Researcher: The starting design is a nanobody against the protein component of bacterial ribonuclease P.

Target: MKLHKEFQYVYNKGKNQHSQSVVLFFLPQPGVRKVGFTATKKLGNAVKRNRAKRRLRALFCEYSDSFKDGTYVFVAKAAIFDAPFEKLTNDFNKVLSRAKTLT

Starting design: ELQLVESGGGLVQAGGSLTVSCAASGDVSHINYMGWSRQAPGKERELVAEILSGGEIDYADTVKGRFTISRDNAKNTLYLQMNSLKPEDTAMYYCAAISGKYIRDIDEHWGQGTQVTVSG

In silico complex, binder last:
């Protein structure tokens, strides 16, 4: 999936939360459930970027019914490749919790 | 194009204070995040303190109450005031930022670090 103008809008207007491996941009929107995955520019080539997106999707799938309505844009940082899965899960939980997206 | 340069590190006695700085230059107009991390020899890099574009601040538990992060927007400079320093605070201190006008260009930037050594 490629980024769209609506993800740019969330980047511009949404709240952001950071961790070592992932950044979240979130815009609350009643009745909307949209999720996008991307990576920092330094991750570079399509192979690395697709790997990073797959890891983000796997992490997101662990949080099924606990999300607020809105648009979520997750950005993988280079550290996503170096950390064990448990560390990535903690980072993911940190950004979601701090953005107050979990119920 | 964003560049980060840390300074202000040095040797300090336990219980002392030190301020480290991170000067941002280049494309400073779209910084979403700035923060301090540190890495001691043989250890993983760890977050110390962070400021988001909205002004929200967070600290690692190990430095709460002793360290203060601040930013001077006019100078595009990030500060870390470190008080009550301990030998375990000895590390290379790195400045990091997340920036980009467009989400397709978002990137992470690191400085080269400044050494803080606490003798005790």
């Amino acid at each position: 999936m490629k980024l769209h103008k609506e993800f740019q809008y969330v980047y511009n207007k949404g709240k952001n939360q950071h961790s070592q491996s992932v950044v979240l941009f979130f815009l609350p929107q009643p009745g909307v459930r949209k999720v996008g995955f991307t990576a920092t520019k330094k991750l570079g080539n399509a192979v690395k970027r697709n790997r990073a997106k797959r890891r983000l999707r796997a992490l997101f799938c662990e949080y099924s019914d606990s999300f607020k309505d809105g648009t979520y844009v997750f950005v993988a940082k280079a550290a996503i490749f170096d950390a064990p899965f448990e560390k990535l899960t903690n980072d993911f939980n940190k950004v979601l919790s701090r953005a107050k997206t979990l119920t | 194009e964003l560049q980060l340069v840390e300074s202000g590190g040095g040797l300090v006695q336990a219980g002392g204070s030190l301020t480290v700085s991170c000067a941002a230059s280049g494309d400073v107009s779209h910084i979403n995040y700035m923060g301090w991390s540190r890495q001691a020899p043989g250890k993983e890099r760890e977050l110390v303190a962070e400021i988001l574009s909205g002004g929200e601040i967070d600290y690692a538990d190990t430095v709460k109450g002793r360290f203060t992060i601040s930013r001077d927007n006019a100078k595009n400079t990030l500060y870390l005031q470190m008080n009550s320093l301990k030998p375990e605070d000895t590390a290379m201190y790195y400045c990091a930022a997340i920036s980009g006008k467009y989400i397709r260009d978002i990137d992470e930037h690191w400085g080269q670090g400044t050494q803080v050594t606490v003798s005790g």

How does the nanobody sit on the target?

Modeller: All structures and binding outcomes here are computed, not measured in a laboratory. Residues are numbered sequentially along each chain, without an antibody scheme.

The binder's CDR3 loop makes most of the contacts. Its I103 and I106 rest on a patch that includes target Y11, F25, V73 and V75, while its acidic D105, D107 and E108 meet target K41, K42 and K77. In CDR1, N32 touches target Y11 and Y33 lies against target H18. In CDR2, S53 hydrogen bonds to target N16, and E50 and D58 form salt bridges with target R98.

Researcher: The first trial is N32K, replacing an asparagine that hydrogen bonds to target Y11 and packs against it. What happens?

Modeller: The mutation is predicted to be advantageous and is carried forward. The lysine still packs on target Y11, bonds to its backbone and reaches target F25, while its own backbone bonds to target N16. Target H18 gains hydrogen bonds from binder Y33 and E50 but loses packing from binder L52 and I98. The longer side chain probably helps by laying its carbons along aromatic rings while keeping a polar tip.

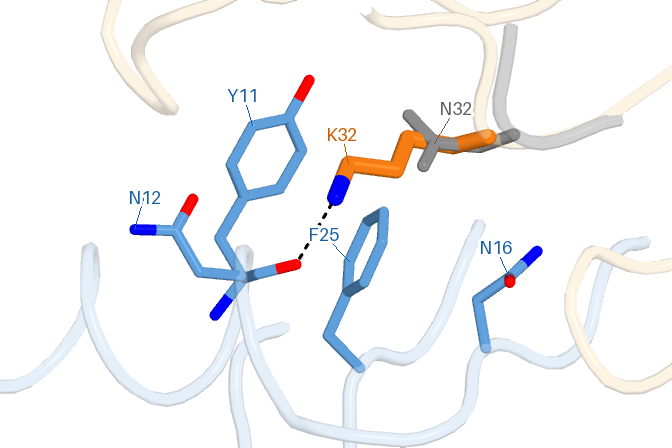
N32K beside target Y11, N16 and F25, with the old side chain gray, the new one orange and target residues blue. The close-ups each come from a single predicted structure, whose polar contacts are dashed; the discussion ignores those that don't recur across predictions.

Researcher: Binder E108 packs against target K77 and forms a salt bridge with it. What about E108S?

Modeller: By the model, this variant is far less likely to bind than the best design so far. Serine only grazes target T40 and K42, and several contacts shift elsewhere. It is probably too short, and lacks the charge, to hold this end of CDR3 against target K77.

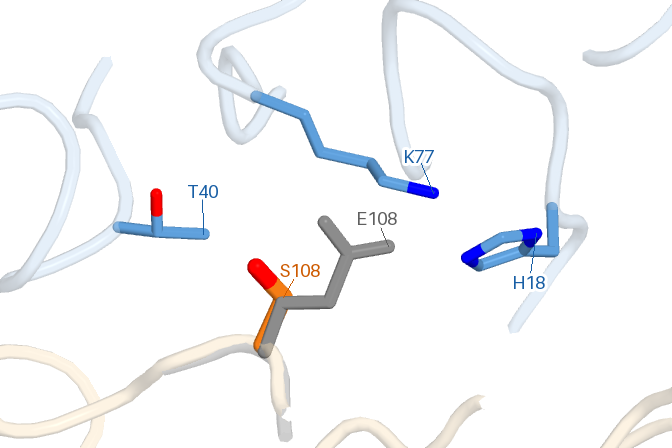
E108S with target H18, T40 and K77.

Researcher: Next is Y33W/E56R/D58N/I103P. Binder Y33 bonds to target H18, E56 to target Q17, and D58 pairs with target K94 and R98. Binder I103 packs on target F7, Q8, Y11 and T38, with a backbone bond to Q8.

Modeller: The combination is predicted to be damaging and is not kept. Tryptophan still lies against target H18, but binder R56 and N58 make little contact. Proline loses target F7 and trades the backbone bond to target Q8 for one to T38. Proline has no backbone NH to donate, which may matter, though the lost salt bridges could too.

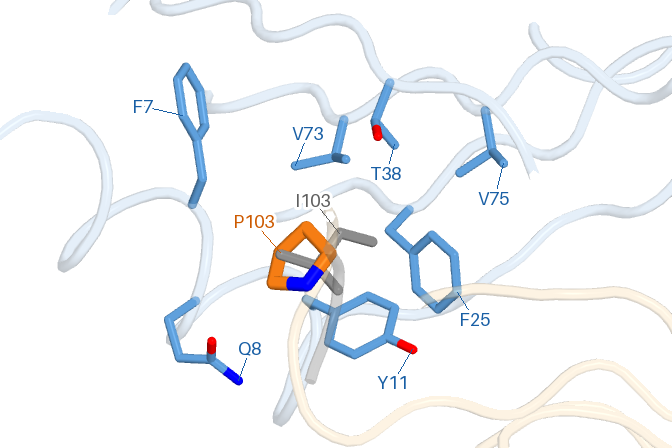
I103P among target F7, Q8, Y11 and T38.

Researcher: What does H109L do, where the histidine only brushes target K42?

Modeller: It is predicted to be tolerated, with no real change, so H109 stays. Leucine makes the same glancing contact, and binder E108 loses its packing on target K77. Position 109 seems too peripheral to matter much.

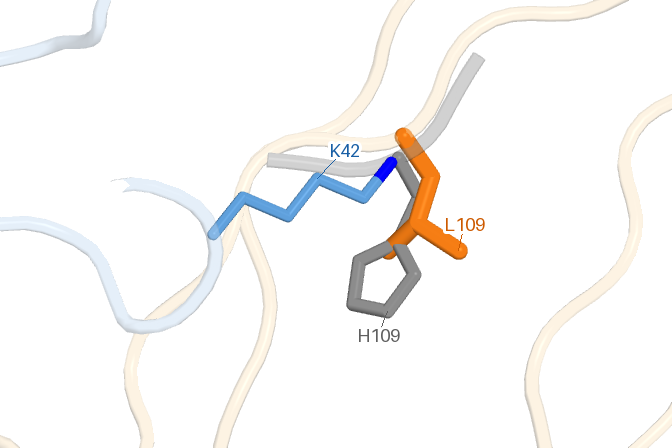
H109L beside target K42.

Researcher: Binder G100 hydrogen bonds to target Y11 through its backbone. How does G100Y fare?

Modeller: It is predicted to be severely damaging, and the nanobody no longer has a reliable placement on the target. Glycine fits tight spaces and allows backbone angles that other residues resist, so tyrosine may crowd the target or distort the loop.

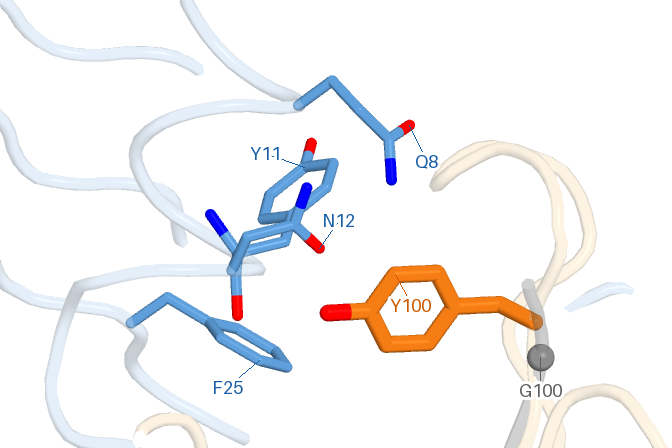
G100Y with target Q8, Y11, N12 and F25.

Researcher: And E50T? That glutamate bonds to target H18 and forms salt bridges with target K94 and R98.

Modeller: By the model, binding is about as likely as before, and E50 is retained. Threonine makes no lasting contact. Binder K32 and Y33 each lose a hydrogen bond, while binder L52 and I98 settle against target H18. That packing may compensate, or the salt bridges may be worth little, as is common where water competes for the charges.

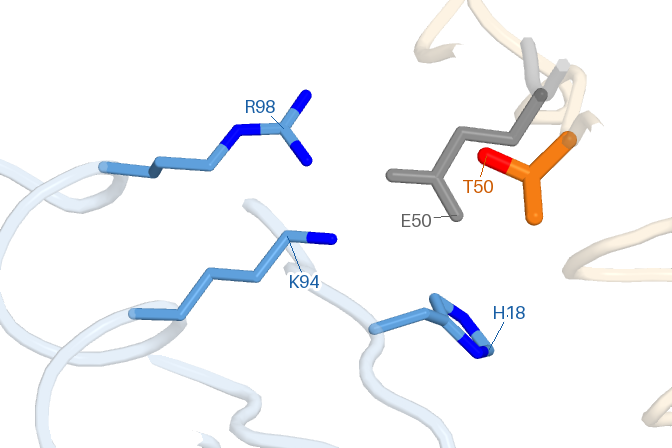
E50T with target H18, K94 and R98.

Researcher: Y33W/I103L changes the tyrosine bonded to target H18 and the isoleucine against target F7, Q8, Y11 and T38. What is the result?

Modeller: The pair is predicted to be advantageous and joins N32K in the best design so far. Tryptophan packs on target H18 without the hydrogen bond. Leucine keeps the backbone bond to target Q8 and packs on target F7, Y11, T38 and now V73. Binder E50 and E56 lose their bonds to target H18 and Q17. A better nonpolar fit may outweigh those losses, though neither mutation can be credited alone.

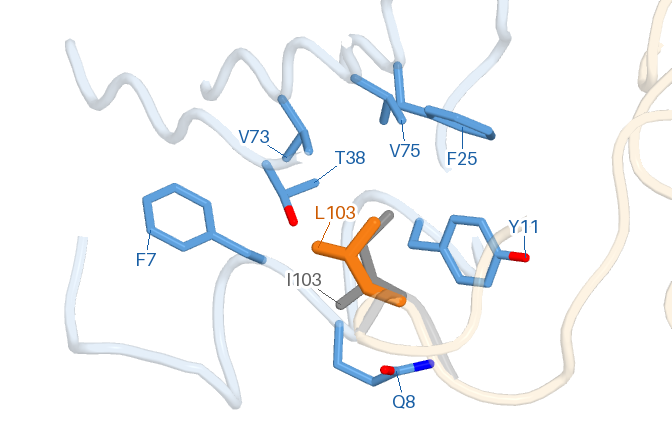
I103L among target F7, Q8, Y11, T38 and V73.

Researcher: Binder I98 now rests against target V23. What follows from I98Y?

Modeller: The variant is much less likely to bind, by the model. Yet tyrosine keeps target V23 and adds packing and hydrogen bonds with target H18 and K77, so the contacts do not explain the result. Fitting the larger ring may carry a cost they do not show.

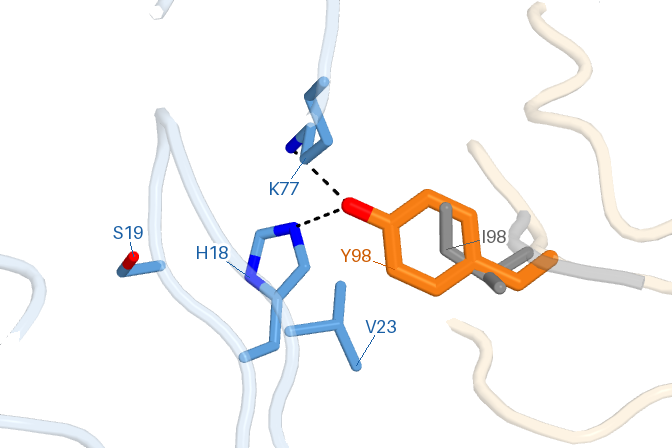
I98Y with target H18, V23 and K77.

Researcher: Consider D58T/S99R/G100Y/Y102R. Binder D58 pairs with target R98, G100 bonds to target Y11, and binder S99 and Y102 only skim the surface around that tyrosine.

Modeller: This set is predicted to be highly damaging, leaving no dependable pose. G100Y was very harmful alone and could be enough to account for it, so little can be concluded about the other three.

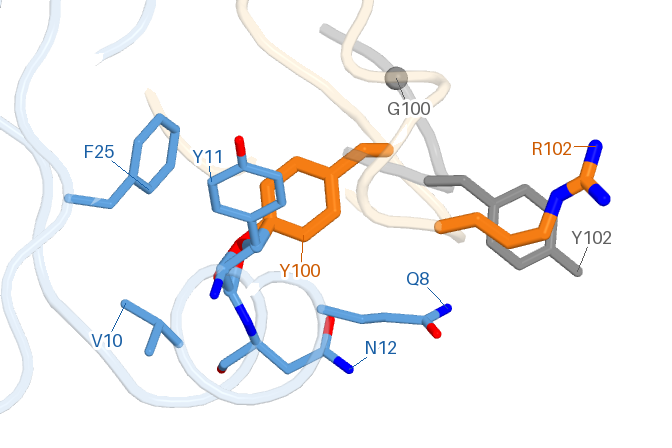
G100Y and Y102R near target Q8, Y11 and N12.

Researcher: What about L103P alone? The leucine contacts target F7, Y11, T38 and V73, and its backbone bonds to target Q8.

Modeller: By the model, binding becomes far less likely. Proline loses that packing and the bond to target Q8, leaving a backbone bond to target T38. This suggests that position 103 needs nonpolar reach, an ordinary backbone, or both, and that proline contributed to the earlier setback with I103P.

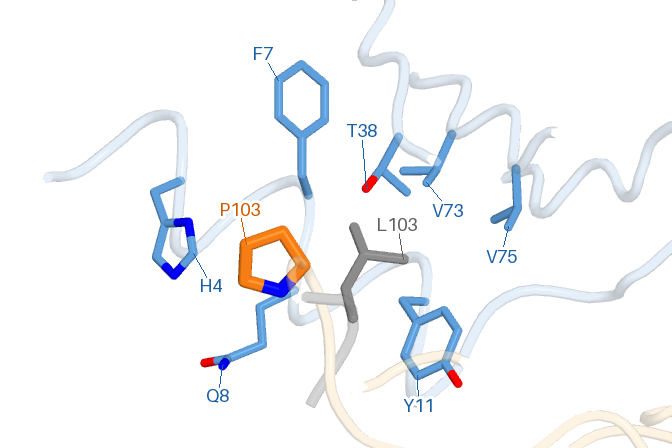
L103P among target F7, Q8, Y11, T38 and V73.

Researcher: In L52S/G54S, the leucine packs on target Q17 and the glycine has no regular partner. How does that go?

Modeller: The pair is predicted to be tolerated but brings no gain, and is not adopted. Binder S52 grazes target N16, and S54 stays unengaged. Farther away, binder D105 and E108 lose their salt bridges while E108 picks up target T40. The leucine's packing appears dispensable, and the glutamate's new contact may offset its loss.

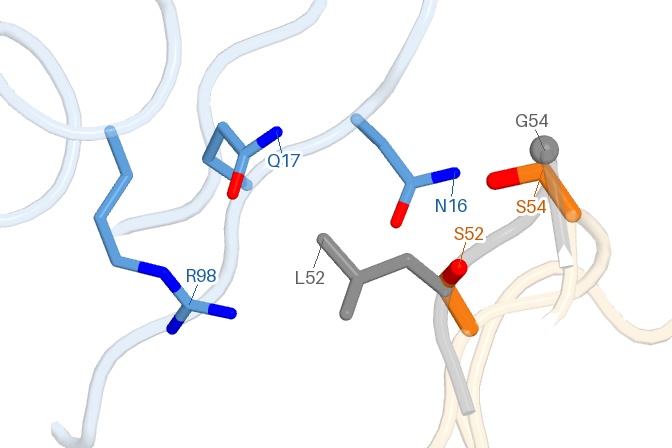
L52S and G54S with target N16, Q17 and R98.

Researcher: And S29G/R104E? Binder S29 has no steady contact, and R104 hardly reaches target H4.

Modeller: The predicted effect is neutral, so the best design so far stands. Neither new residue holds on to the target, which is probably why even a charge reversal passes unnoticed.

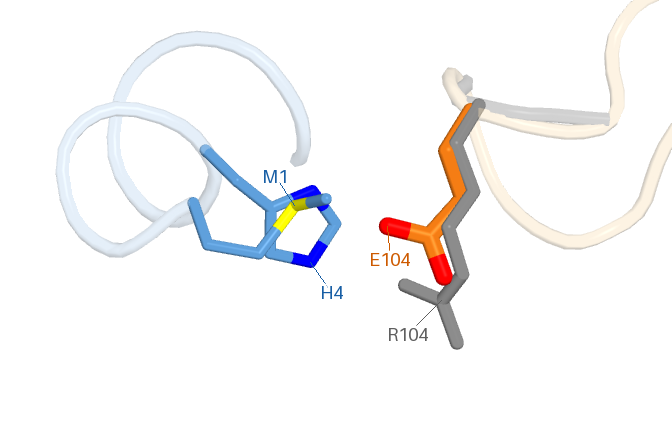
R104E with target M1 and H4.

Researcher: Next comes E50R/I106W/D107S/E108R. The three acids contact target R98, K41, K42 and K77. Binder I106 packs on target Y11, F25 and V75 and shares a backbone bond with target K41.

Modeller: Together they are predicted to be severely damaging, with no trustworthy placement. Arginines facing a positive surface would probably be repelled, and tryptophan may overfill the isoleucine's space. The trial cannot separate these effects.

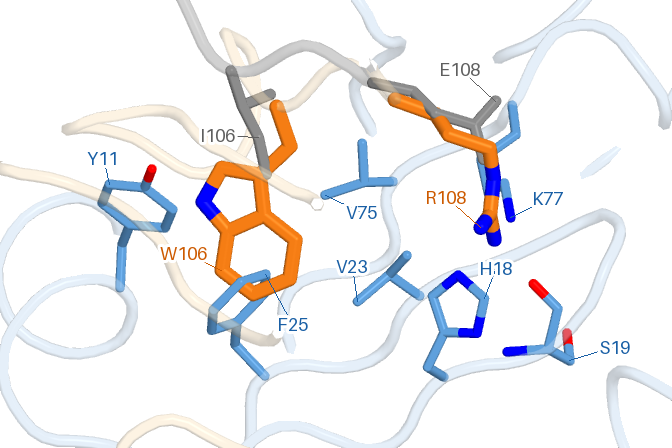
I106W and E108R laid onto the earlier design's pose, near target Y11, F25, V75 and K77.

Researcher: W33S/I98L/L103R/I106V alters the residue on target H18, the one on target V23, and both nonpolar residues around target Y11. What does the model say?

Modeller: It makes this variant far less likely to bind and finds no convincing pose. Arginine at 103 would put a charge into a largely nonpolar patch, and smaller side chains at 33 and 106 would give up packing. Any of these could contribute.

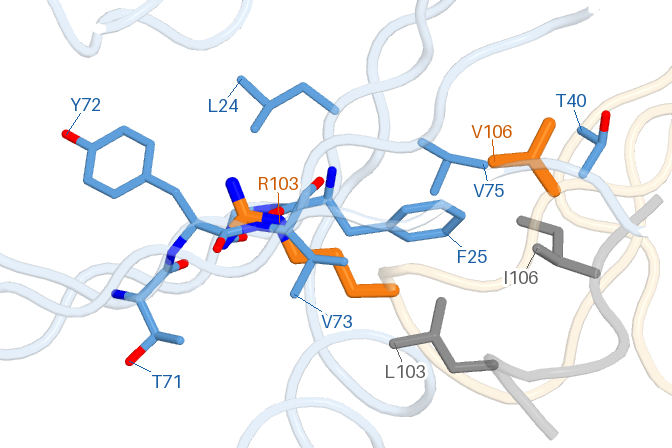
L103R and I106V laid onto the earlier design's pose, with target F25, T40, V73 and V75.

Researcher: What of W33S/E108D? The tryptophan lies on target H18, and the glutamate pairs with target K77.

Modeller: This is predicted to be very damaging, and the binder's position becomes uncertain. Aspartate keeps the charge but is a carbon shorter, so it may reach the lysine poorly. Losing the aromatic ring at 33 is an equally plausible cause.

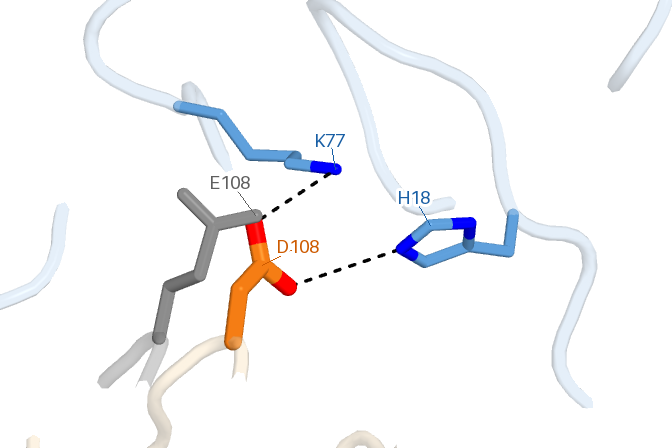
E108D with target H18 and K77.

Researcher: Now K32I/S99W/K101W/L103W. Binder K32 contacts target Y11, N16 and F25, and S99 brushes target Y11. The backbones of binder K101 and L103 bond to target Q8, with the leucine seated in the nonpolar patch.

Modeller: By the model, binding is much less likely, and no clear pose emerges. Three tryptophans may be too bulky for a loop lying so close to the target, and isoleucine lacks the lysine's polar tip. Their individual shares are unknown.

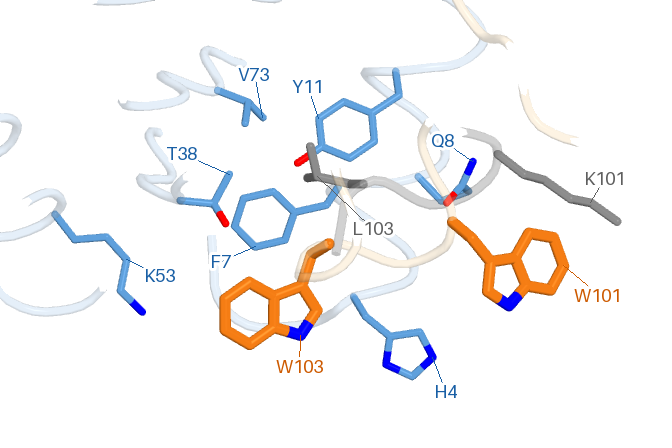
L103W and K101W near target F7, Q8, Y11 and T38.

Researcher: How about L52I/G100R, at the leucine touching target Q17 and the glycine bonded to target Y11?

Modeller: The pair is predicted to be strongly damaging, without a reliable bound arrangement. Since position 52 accepted serine and position 100 rejected tyrosine, G100R is the likelier cause, again perhaps through crowding or backbone strain.

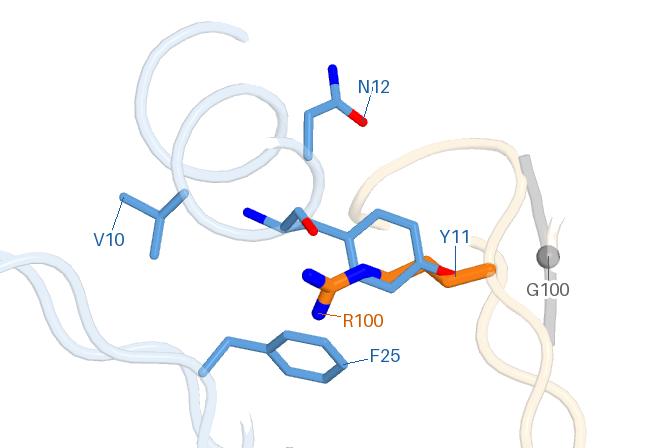
G100R laid onto the earlier design's pose, beside target Y11, N12 and F25.

Researcher: K32L/S53A/S99L/Y102L replaces the lysine bonded to the backbone of target Y11, the serine bonded to target N16, and two residues that lightly touch target Y11. What happens?

Modeller: This design is far less likely to bind, by the model, and cannot be placed with confidence. Leucine and alanine cannot make side-chain hydrogen bonds, so losing the polar groups at 32 and 53 may be responsible, though neither is isolated.

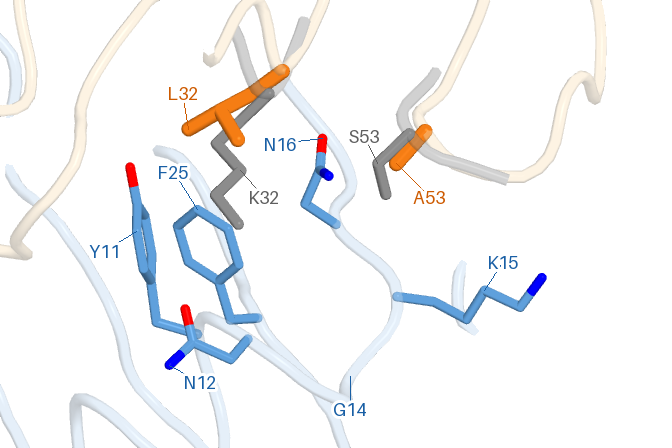
K32L and S53A with target Y11, N16 and F25.

Researcher: And L52S/S53D/E56R/D58N? Binder L52 packs on target Q17, S53 bonds to target N16, E56 has no stable contact, and D58 forms a salt bridge with target R98.

Modeller: The set is predicted to be advantageous and is carried forward. Binder D53 keeps the bond to target N16, R56 adds one to that residue's backbone, and S52 just brushes it. Binder N58 packs on target R98 without the salt bridge. Binder I98 gains target K77, while K32 loses target N16 and F25. The polar contacts around target N16 may explain the gain, but no mutation is isolated, and E56R/D58N also appeared in a damaging combination.

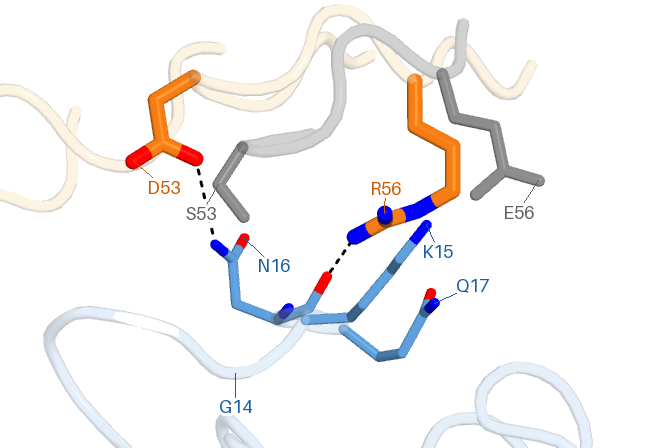
S53D and E56R with target K15, N16 and Q17.

Researcher: Which design is best overall?

Modeller: The one carrying N32K/Y33W/L52S/S53D/E56R/D58N/I103L. By the model, it is far more likely to bind than the starting design, and its interface is predicted with confidence.

Final design: ELQLVESGGGLVQAGGSLTVSCAASGDVSHIKWMGWSRQAPGKERELVAEISDGGRINYADTVKGRFTISRDNAKNTLYLQMNSLKPEDTAMYYCAAISGKYLRDIDEHWGQGTQVTVSG

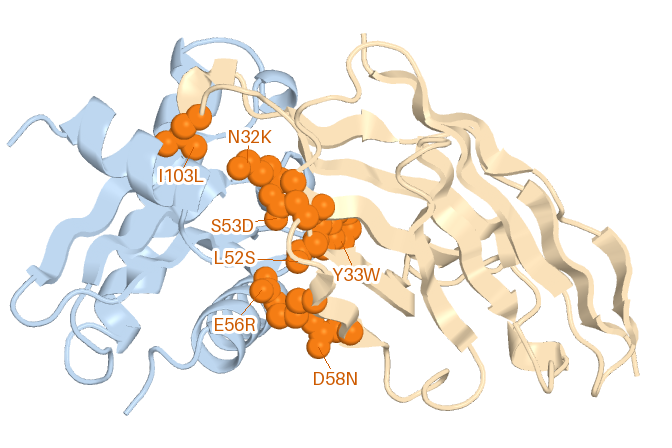
The whole final complex, with the target pale blue, the binder pale orange and side chains that differ from the start as orange spheres.

Researcher: What does this target want from a binder?

Modeller: The predictions favor a close-fitting CDR3, with glycine at 100 and medium-sized nonpolar side chains at 98, 103 and 106. Binder L103 and I106 cover the patch around target Y11 while their backbones bond to target Q8 and K41. Binder D107 and E108 then meet the target's lysines, with the clearer evidence for glutamate at 108. The support for 106 and 107 comes only from contacts and combined mutations.

Outside CDR3, they favor lysine at 32 against target Y11 and, less certainly, an aromatic ring at 33 against target H18 and hydrogen-bonding side chains at 53 and 56 around target N16. Binder positions 29, 50, 52, 54, 104 and 109 each tolerate at least one substitution.

The predictions argue against a large side chain at 100, tyrosine at 98, proline at 103 and serine at 108. Combined mutations also caution against crowding CDR3 with tryptophans, placing a positive charge in the nonpolar patch, or facing the target's basic residues with arginines.